# Reading a minibinder's interface, side chain by side chain

We start with a 68-residue minibinder that lays two helices against its target, the small subunit of a bacterial 3-isopropylmalate dehydratase.

The target sequence: MRFTGRCWKFGDNIPTDRLVKSKYVFEPMEEIVRHVLEDLNPEFPRQVRSGDIVVAGRHFGQSSGRAIATKALRATGIGCVVADTFARTFYRNCFEIGLPALALDGATALVSDGDEITVDIATGEFRNETTGATRSAEPADPFLLQMLEAGGLIKLAASRSDLFA

The starting binder: MKVSIEENKEKGTFNVYYTKDGEKKPKSEKDLSLDETRFLFFDFALDDKFDNKEEAMKQFLKIIALYQ

A model of the two together, with the target as the first chain:
């Protein structure tokens, strides 16, 4: 699980209702994605490309456990999200739905908005291709990586026909 | 860490038993819902390492598949 794309840099303490505003939560996903993070960076929903990387600070995804924010962020087509720290429930939701996520202390200090970034979720490697800076995070547990590779926990469980004798 | 799951089908609840490395007595979380069992397994995966990972993960995935 290796991703290379444009860095979209955000700050600390981004709650789920800043990822997806409450007024959009009942809209179709096609509409919701047009507004993801729009109040923090209006260019993001307009210009994000498949494989781009969100880099955020501490406590990303705080406030609530609503999975719609995680699903909407995934639906933008980003390759992964990297944060200095995640809110615990948001981080679990990433693995449950198959949004690649990496916790990397000091990640925001390594990047500027618009830099080209390479992230390997399986190894924890982080490289700013624009500046040459590198860091290594501890990779996720192999079970969590299996969830990401399958596209989420339910898909992982459904793929294991060998569990049913 | 060694982990096992015991399902109580009558209650629809789960008991999770676990023994950390170097500890002689198992600990348990009892009468968990499916969601509570999910969270506990994520905590183990995030904070601790499983010694019997493959068997514990098979039990967990089987429960997820049956109740989805």
């Amino acid at each position: 699980m290796r991703f290379t794309g444009r860095c979209w840099k955000f700050g600390d303490n981004i709650p789920t209702d800043r990822l997806v505003k409450s007024k959009y939560v009942f809209e179709p996903m096609e509409e919701i994605v047009r507004h993801v993070l729009e109040d923090l960076n209006p260019e993001f929903p307009r210009q994000v490309r498949s494989g781009d990387i969100v880099v955020a600070g501490r406590h990303f995804g705080q406030s609530s456990g609503r999975a719609i924010a995680t699903k909407a962020l995934r639906a933008t087509g980003i390759g992964c999200v990297v944060a200095d720290t995640f809110a615990r429930t948001f981080y679990r939701n990433c693995f449950e739905i198959g949004l690649p996520a990496l916790a990397l202390d000091g990640a925001t200090a390594l990047v500027s908005d618009g830099d080209e970034i390479t992230v390997d979720i399986a190894t924890g490697e982080f490289r700013n291709e624009t500046t040459g800076a590198t860091r290594s995070a501890e990779p996720a547990d192999p079970f969590l990586l299996q969830m990401l590779e399958a596209g989420g926990l339910i898909k992982l469980a459904a793929s294991r026909s060998d569990l049913f004798a | 860490m060694k982990v096992s799951i015991e399902e109580n089908k009558e209650k629809g609840t789960f008991n999770v038993y676990y023994t950390k490395d170097g500890e002689k007595k198992p600990k348990s979380e009892k009468d968990l819902s499916l969601d509570e069992t999910r969270f506990l397994f994520f905590d183990f995966a995030l904070d601790d390492k499983f010694d019997n990972k493959e068997e514990a993960m098979k039990q967990f995935l089987k429960i997820i598949a049956l109740y989805q």

On the binder's first helix, Asp43 and Asp47 pair with target arginines, while Phe42 and Leu46 pack nearby. On the second, Phe60, Leu61 and Ile64 cover a hydrophobic target surface that includes Phe143, Leu153 and Leu163. Throughout, residues numbered up to 68 are the binder's, and higher numbers are the target's.

Every structure and outcome here is computed rather than measured. Each trial alters the current lead, the best design so far, and its substitutions carry forward only if the variant takes over that role.

## Trial 1: D43Y, K53I, I64Y

Asp43 forms salt bridges with the target's Arg88 and Arg92, Lys53 pairs with Asp141, and Ile64 rests on Leu153 and Ala157. Together, D43Y, K53I and I64Y are predicted to underperform the starting design by a wide margin. No reliable pose emerges. Lost charge pairing is a plausible cause, but we cannot single out one substitution.

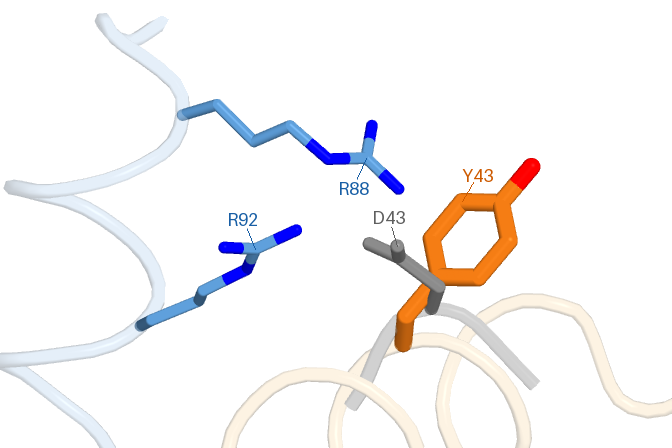
D43Y, overlaid on the earlier pose, with the old side chain gray, the new one orange, and target Arg88 and Arg92 blue. Each close-up shows one of several predicted models, with close polar atoms joined by dashes; the discussion ignores those that don't recur across predictions.

## Trial 2: M57L

Met57, on the second helix, lies against the target's Phe143. With M57L in place, the binder is predicted to bind more loosely. Its placement is uncertain, so contacts cannot tell us why, though branched leucine may fit less well than flexible methionine.

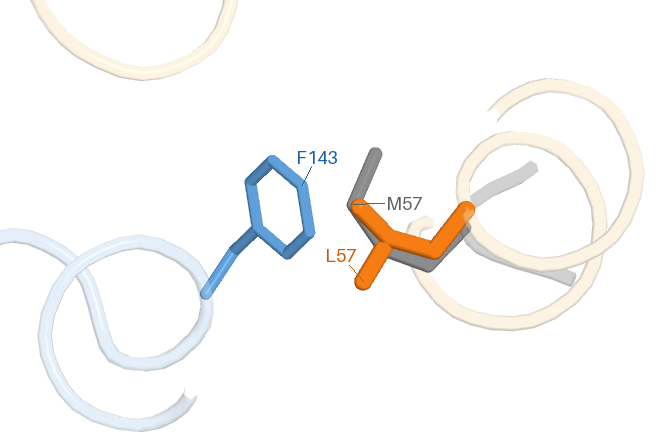
M57L beside target Phe143.

## Trial 3: A45Q, D47Q, K49G

Ala45 touches the target's Leu144, Asp47 pairs with Arg88, and the loop residue Lys49 has no lasting partner. The A45Q, D47Q, K49G variant is modelled as likely looser than the current lead. It has no dependable pose; neutralizing Asp47 is one possible contributor.

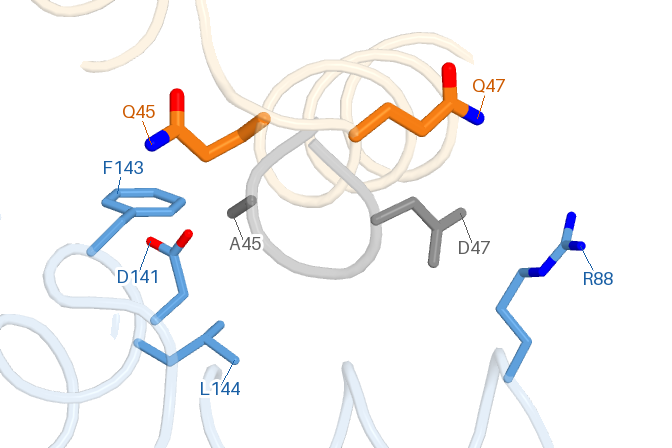
A45Q and D47Q with target Arg88, Asp141, Phe143 and Leu144.

## Trial 4: F39E

Phe39, on the first helix, leans on the target's Arg92. In the prediction, F39E roughly matches the current lead, so we keep the starting design. Glutamate still touches Arg92 and adds a salt bridge to it, while binder Ala65 loses Ala157. The gains and losses may cancel.

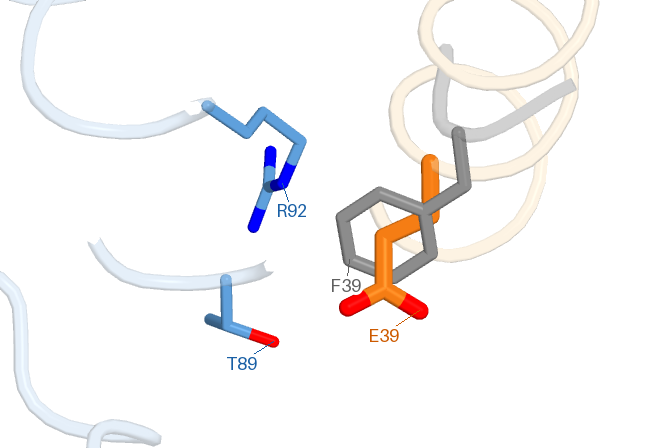
F39E with target Thr89 and Arg92.

## Trial 5: R38K

Next door, Arg38 forms a salt bridge with the target's Glu96. Once R38K is made, the binder is predicted to bind more tightly, and this becomes the current lead. Lysine keeps the bridge and also packs against Leu153. Perhaps its slimmer tip makes it easier to serve a charged and a hydrophobic neighbor at once.

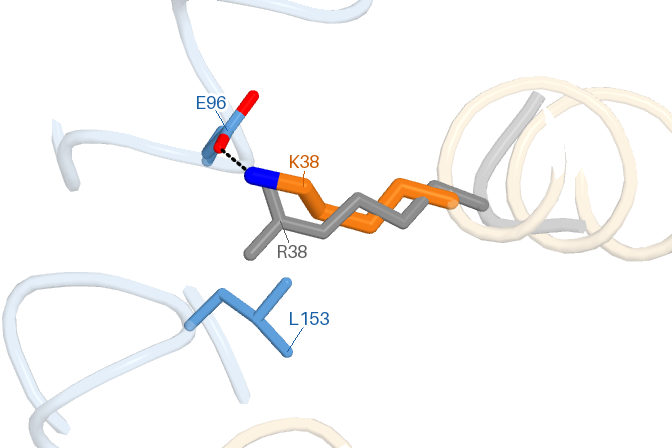
R38K with target Glu96 and Leu153.

## Trial 6: M57L

We now see M57L alongside Lys38, in a lead where Met57 still meets the target's Phe143. The variant is computed as likely looser than the current lead. Leucine keeps that contact, and binder Leu61 also reaches Phe143, so the contacts alone do not explain the drop.

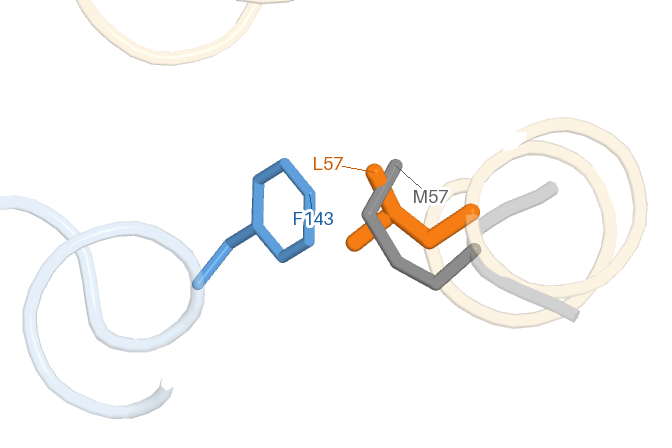
M57L and target Phe143.

## Trial 7: L46W

In the current lead, Leu46 nestles among the target's Arg88, Tyr91 and Leu144. L46W is predicted to underperform that lead severely. Tryptophan keeps Arg88 and Tyr91 but loses Leu144, and gains elsewhere, including a bridge from binder Lys58 to Asp162, do not compensate. The double ring is probably too bulky here.

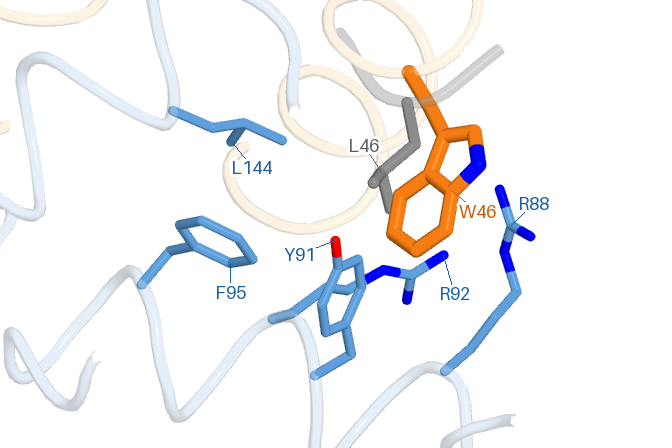
L46W among target Arg88, Tyr91, Arg92, Phe95 and Leu144.

## Trial 8: E54I

Glu54, on the second helix, pairs with the target's Arg160. With E54I, the binder is expected to bind far more loosely. Isoleucine finds no stable partner, and the binder shifts, rearranging contacts along its first helix. This suggests that the salt bridge helps position the whole binder.

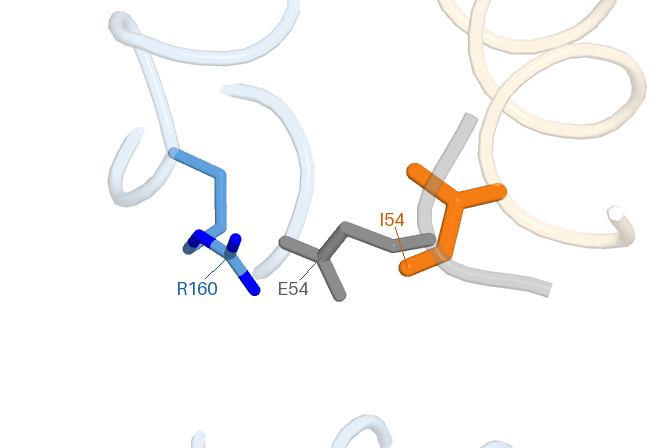
E54I beside target Arg160.

## Trial 9: D47E

Asp47 pairs with the target's Arg88, and D47E lengthens it by one carbon. The prediction is a binder likely looser than the current lead. The bridge survives, but neighboring Leu46 loses its contact with Arg88. The shorter acid may hold that arginine where both binder residues can reach it.

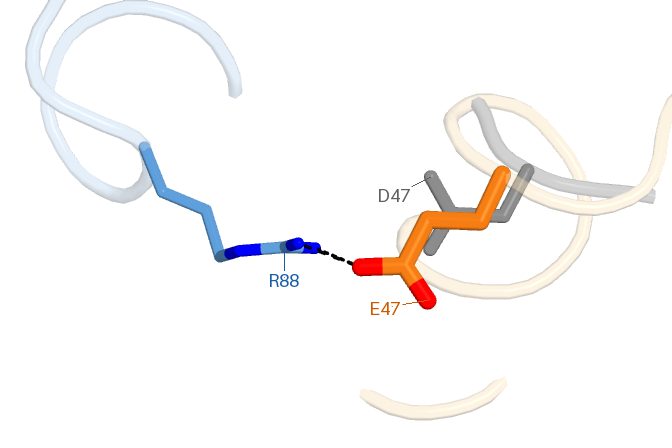
D47E beside target Arg88.

## Trial 10: D47Y, K53I, I64H

Asp47 and Lys53 pair with the target's Arg88 and Asp141, respectively, while Ile64 covers Leu153, Ile154 and Ala157. The set D47Y, K53I, I64H is predicted to fall far short of the current lead. Tyrosine lies against Arg88 without a salt bridge, Ile53 only grazes Asp141, and His64 scarcely reaches Leu153. Losses in both charge pairing and packing probably contribute.

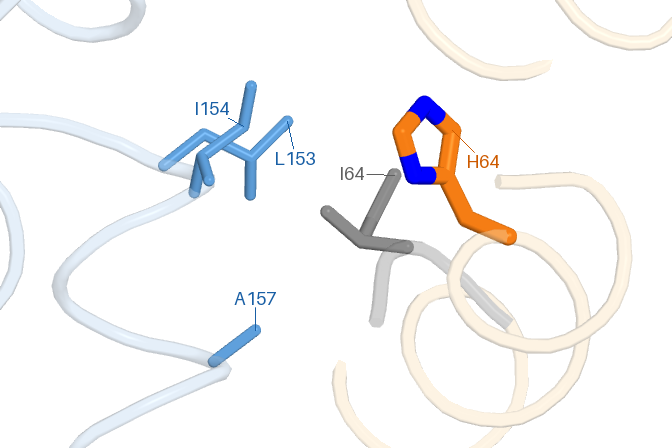
I64H with target Leu153, Ile154 and Ala157.

## Trial 11: F39K, K53R, I64M

Phe39 rests on the target's Arg92, Lys53 pairs with Asp141, and Ile64 covers that same hydrophobic patch. With F39K, K53R and I64M, modelled binding is much looser. Arg53 keeps the bridge, but Lys39 hardly meets Arg92, and Met64 retains only Leu153. Repulsion at position 39 or thinner packing at 64 could be responsible.

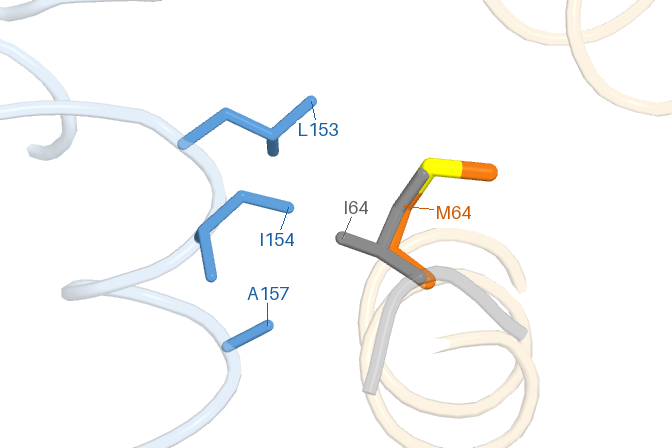
I64M with target Leu153, Ile154 and Ala157.

## Trial 12: M57Y

We return to Met57 and its partner, the target's Phe143, with M57Y. This variant is computed as likely on par with the current lead, so methionine stays. Tyrosine keeps the contact, and binder Leu61 joins it on Phe143. Leucine gives the same contacts yet fares worse, so side-chain shape or reach may matter.

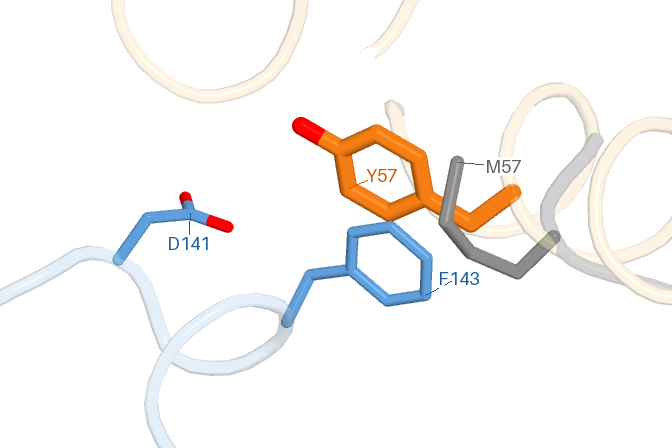
M57Y with target Asp141 and Phe143.

## Trial 13: F39D, M57S, K58W

Phe39, Met57 and Lys58 touch the target's Arg92, Phe143 and Leu163, respectively. Together, F39D, M57S and K58W are predicted to underperform the current lead. Ser57 and Trp58 keep their partners, and Asp39 bridges to Arg92, but binder Asp43 loses its own bridge there and Lys38 leaves Leu153. The aspartates may compete for Arg92, although this trial cannot isolate that effect.

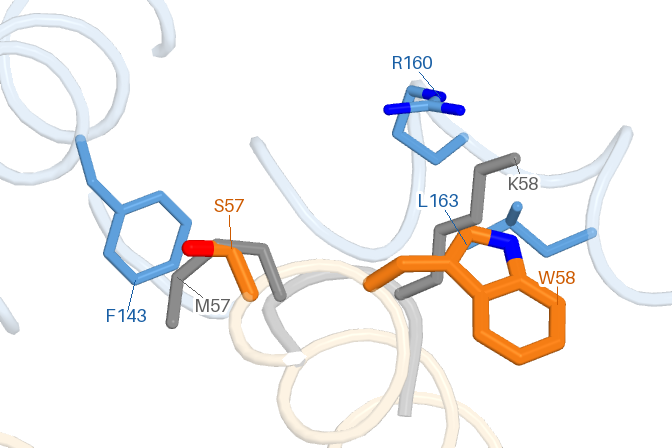
K58W and M57S with target Phe143, Arg160 and Leu163.

## Trial 14: F39E, F50I, K53F

Phe39 leans on the target's Arg92, Phe50 sits in a loop without steady target contact, and Lys53 pairs with Asp141. Once F39E, F50I and K53F are made, the binder is predicted to bind more tightly. All three join Lys38 in the current lead.

Glu39 only brushes Thr89 and Arg92, and Ile50 still has no lasting partner. Phe53 trades the salt bridge for packing against Phe143. Binder Phe42 and Ala45 also gain Phe143 while giving up Leu144. A hydrophobic cluster around that ring may explain the improvement, but no substitution can take the credit alone.

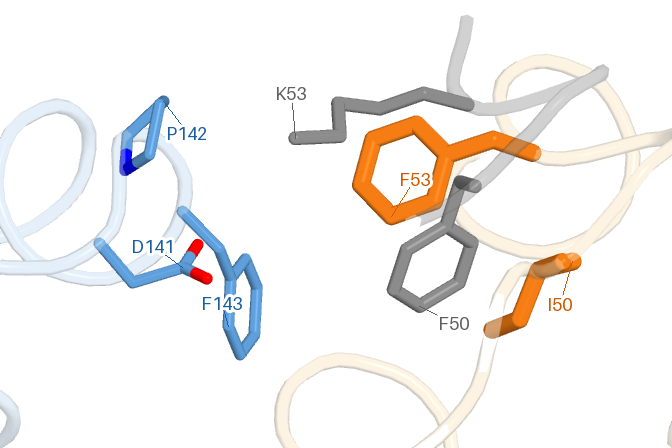
K53F and F50I with target Asp141, Pro142 and Phe143.

## Trial 15: K38H, L46Y, M57Y

Lys38 pairs with the target's Glu96, Leu46 now touches Arg92, Asp141, Phe143 and Leu144, and Met57 meets Phe143. The K38H, L46Y, M57Y variant is modelled as likely far looser than the current lead. There is no trustworthy pose to inspect. Since M57Y alone makes little difference in the previous lead, we might suspect the mostly uncharged histidine or the ring at position 46.

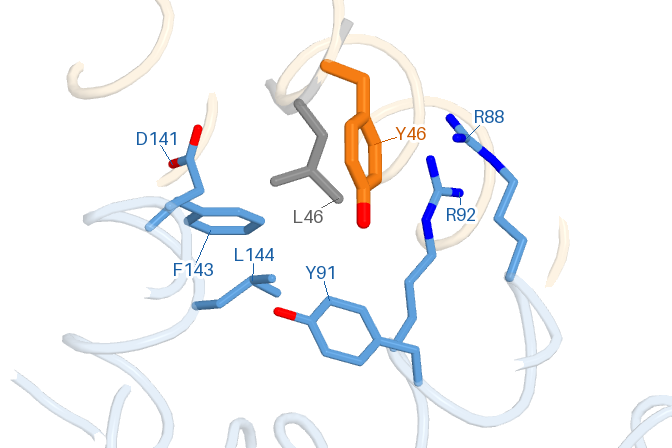
L46Y, overlaid on the earlier pose, with target Arg88, Tyr91, Arg92, Asp141, Phe143 and Leu144.

## Trial 16: M57R, F60M, Q68I

Met57 contacts the target's Phe143, Phe60 contacts Leu153, and the terminal Gln68 contacts Ile154. The set M57R, F60M, Q68I is predicted to underperform the current lead heavily. The binder cannot be placed with confidence. A charge beside the hydrophobic cluster could be costly, as could losing the ring at position 60.

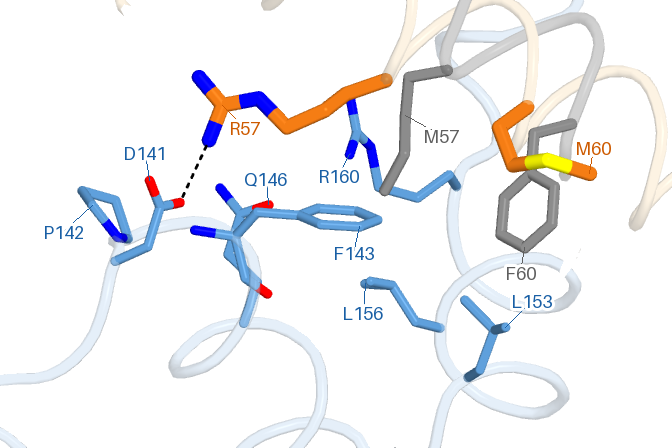
M57R and F60M with target Asp141, Pro142, Phe143, Gln146, Leu153, Leu156 and Arg160.

## Trial 17: K38R, F41V, D47L

On the first helix, Lys38 pairs with the target's Glu96, Phe41 touches Phe143, and Asp47 bridges to Arg88 and Arg92. With K38R, F41V and D47L, the binder is expected to bind much more loosely. Again the pose is unresolved. Undoing R38K, shrinking Phe41 and removing an acid beside the arginines may each play a part.

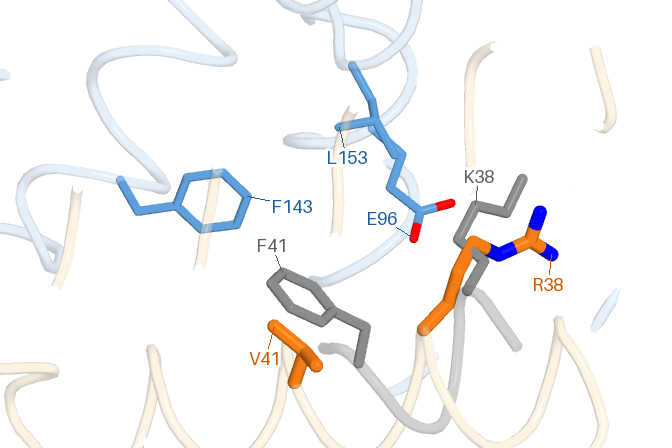
K38R and F41V with target Glu96, Phe143 and Leu153.

## Trial 18: Q68L

Gln68 rests on the target's Ile154, and Q68L makes it hydrophobic. The computed result is a binder likely looser than the current lead. Leucine still touches Ile154, but binder Ile64 no longer does. The new side chain may be displacing a useful contact.

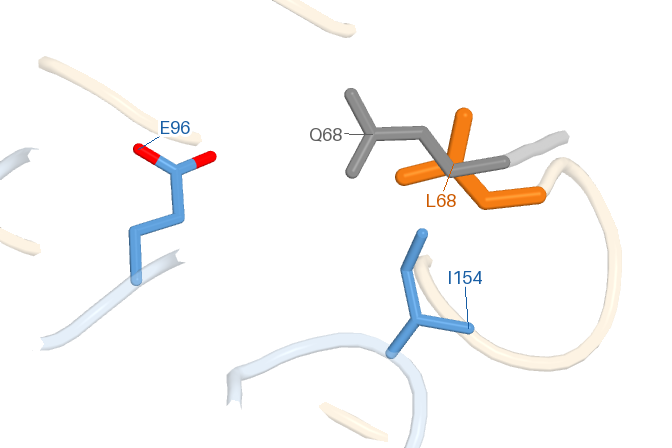
Q68L with target Glu96 and Ile154.

## Trial 19: L46F

Leu46 sits among the target's Arg92, Asp141, Phe143 and Leu144. L46F is predicted to underperform the current lead by a large margin. Phenylalanine keeps Arg92 and Leu144 and gains Tyr91, but loses Asp141 and Phe143, while binder Phe42 leaves Leu153. As with tryptophan, an aromatic ring seems a poor fit for this space.

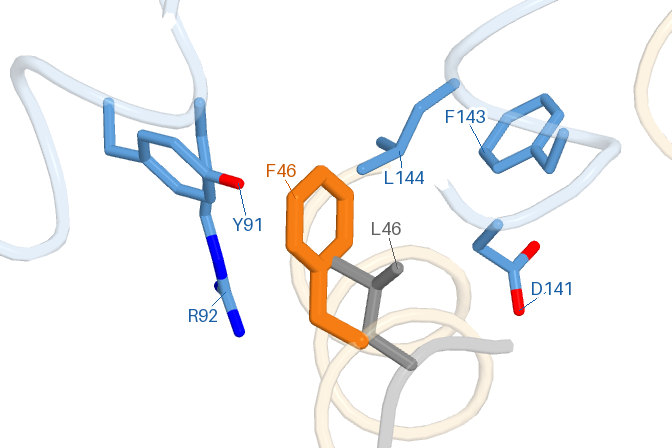
L46F among target Tyr91, Arg92, Asp141, Phe143 and Leu144.

## What this target wants from a binder

The best design overall comes from trial 14 and carries R38K, F39E, F50I and K53F. Its predicted binding is far better than the starting design's, and its interface is modelled with confidence.

Its sequence: MKVSIEENKEKGTFNVYYTKDGEKKPKSEKDLSLDETKELFFDFALDDKIDNFEEAMKQFLKIIALYQ

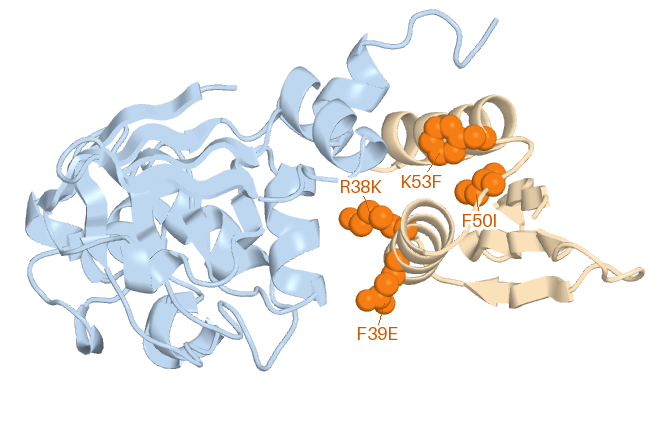
The whole final complex, with the target pale blue, the binder pale orange, and side chains that differ from the start as orange spheres.

The predictions favor well-placed complementary charges: binder Asp43 and Asp47 facing the target's Arg88 and Arg92, Glu54 facing Arg160, and Lys38 facing Glu96. Shape counts too, since lysine is preferred to arginine at 38, and aspartate to glutamate at 47.

They also favor hydrophobic side chains around the target's Phe143, supplied by Phe41, Phe42, Ala45, Leu46, Phe53 and Met57, although Phe53 is only tested in combination. Farther along, binder Phe60, Leu61 and Ile64 cover the surface around Leu153 and Ala157, while Ala65 and Leu66 meet Phe164. Position 39 tolerates glutamate, and 57 tolerates tyrosine.

The predictions argue against aromatic rings at 46, leucine at 57 or 68, and trading the acid at 54 for isoleucine. Variants that remove the acid at 43 or 47, or replace Ile64, also fare poorly, though always alongside other substitutions.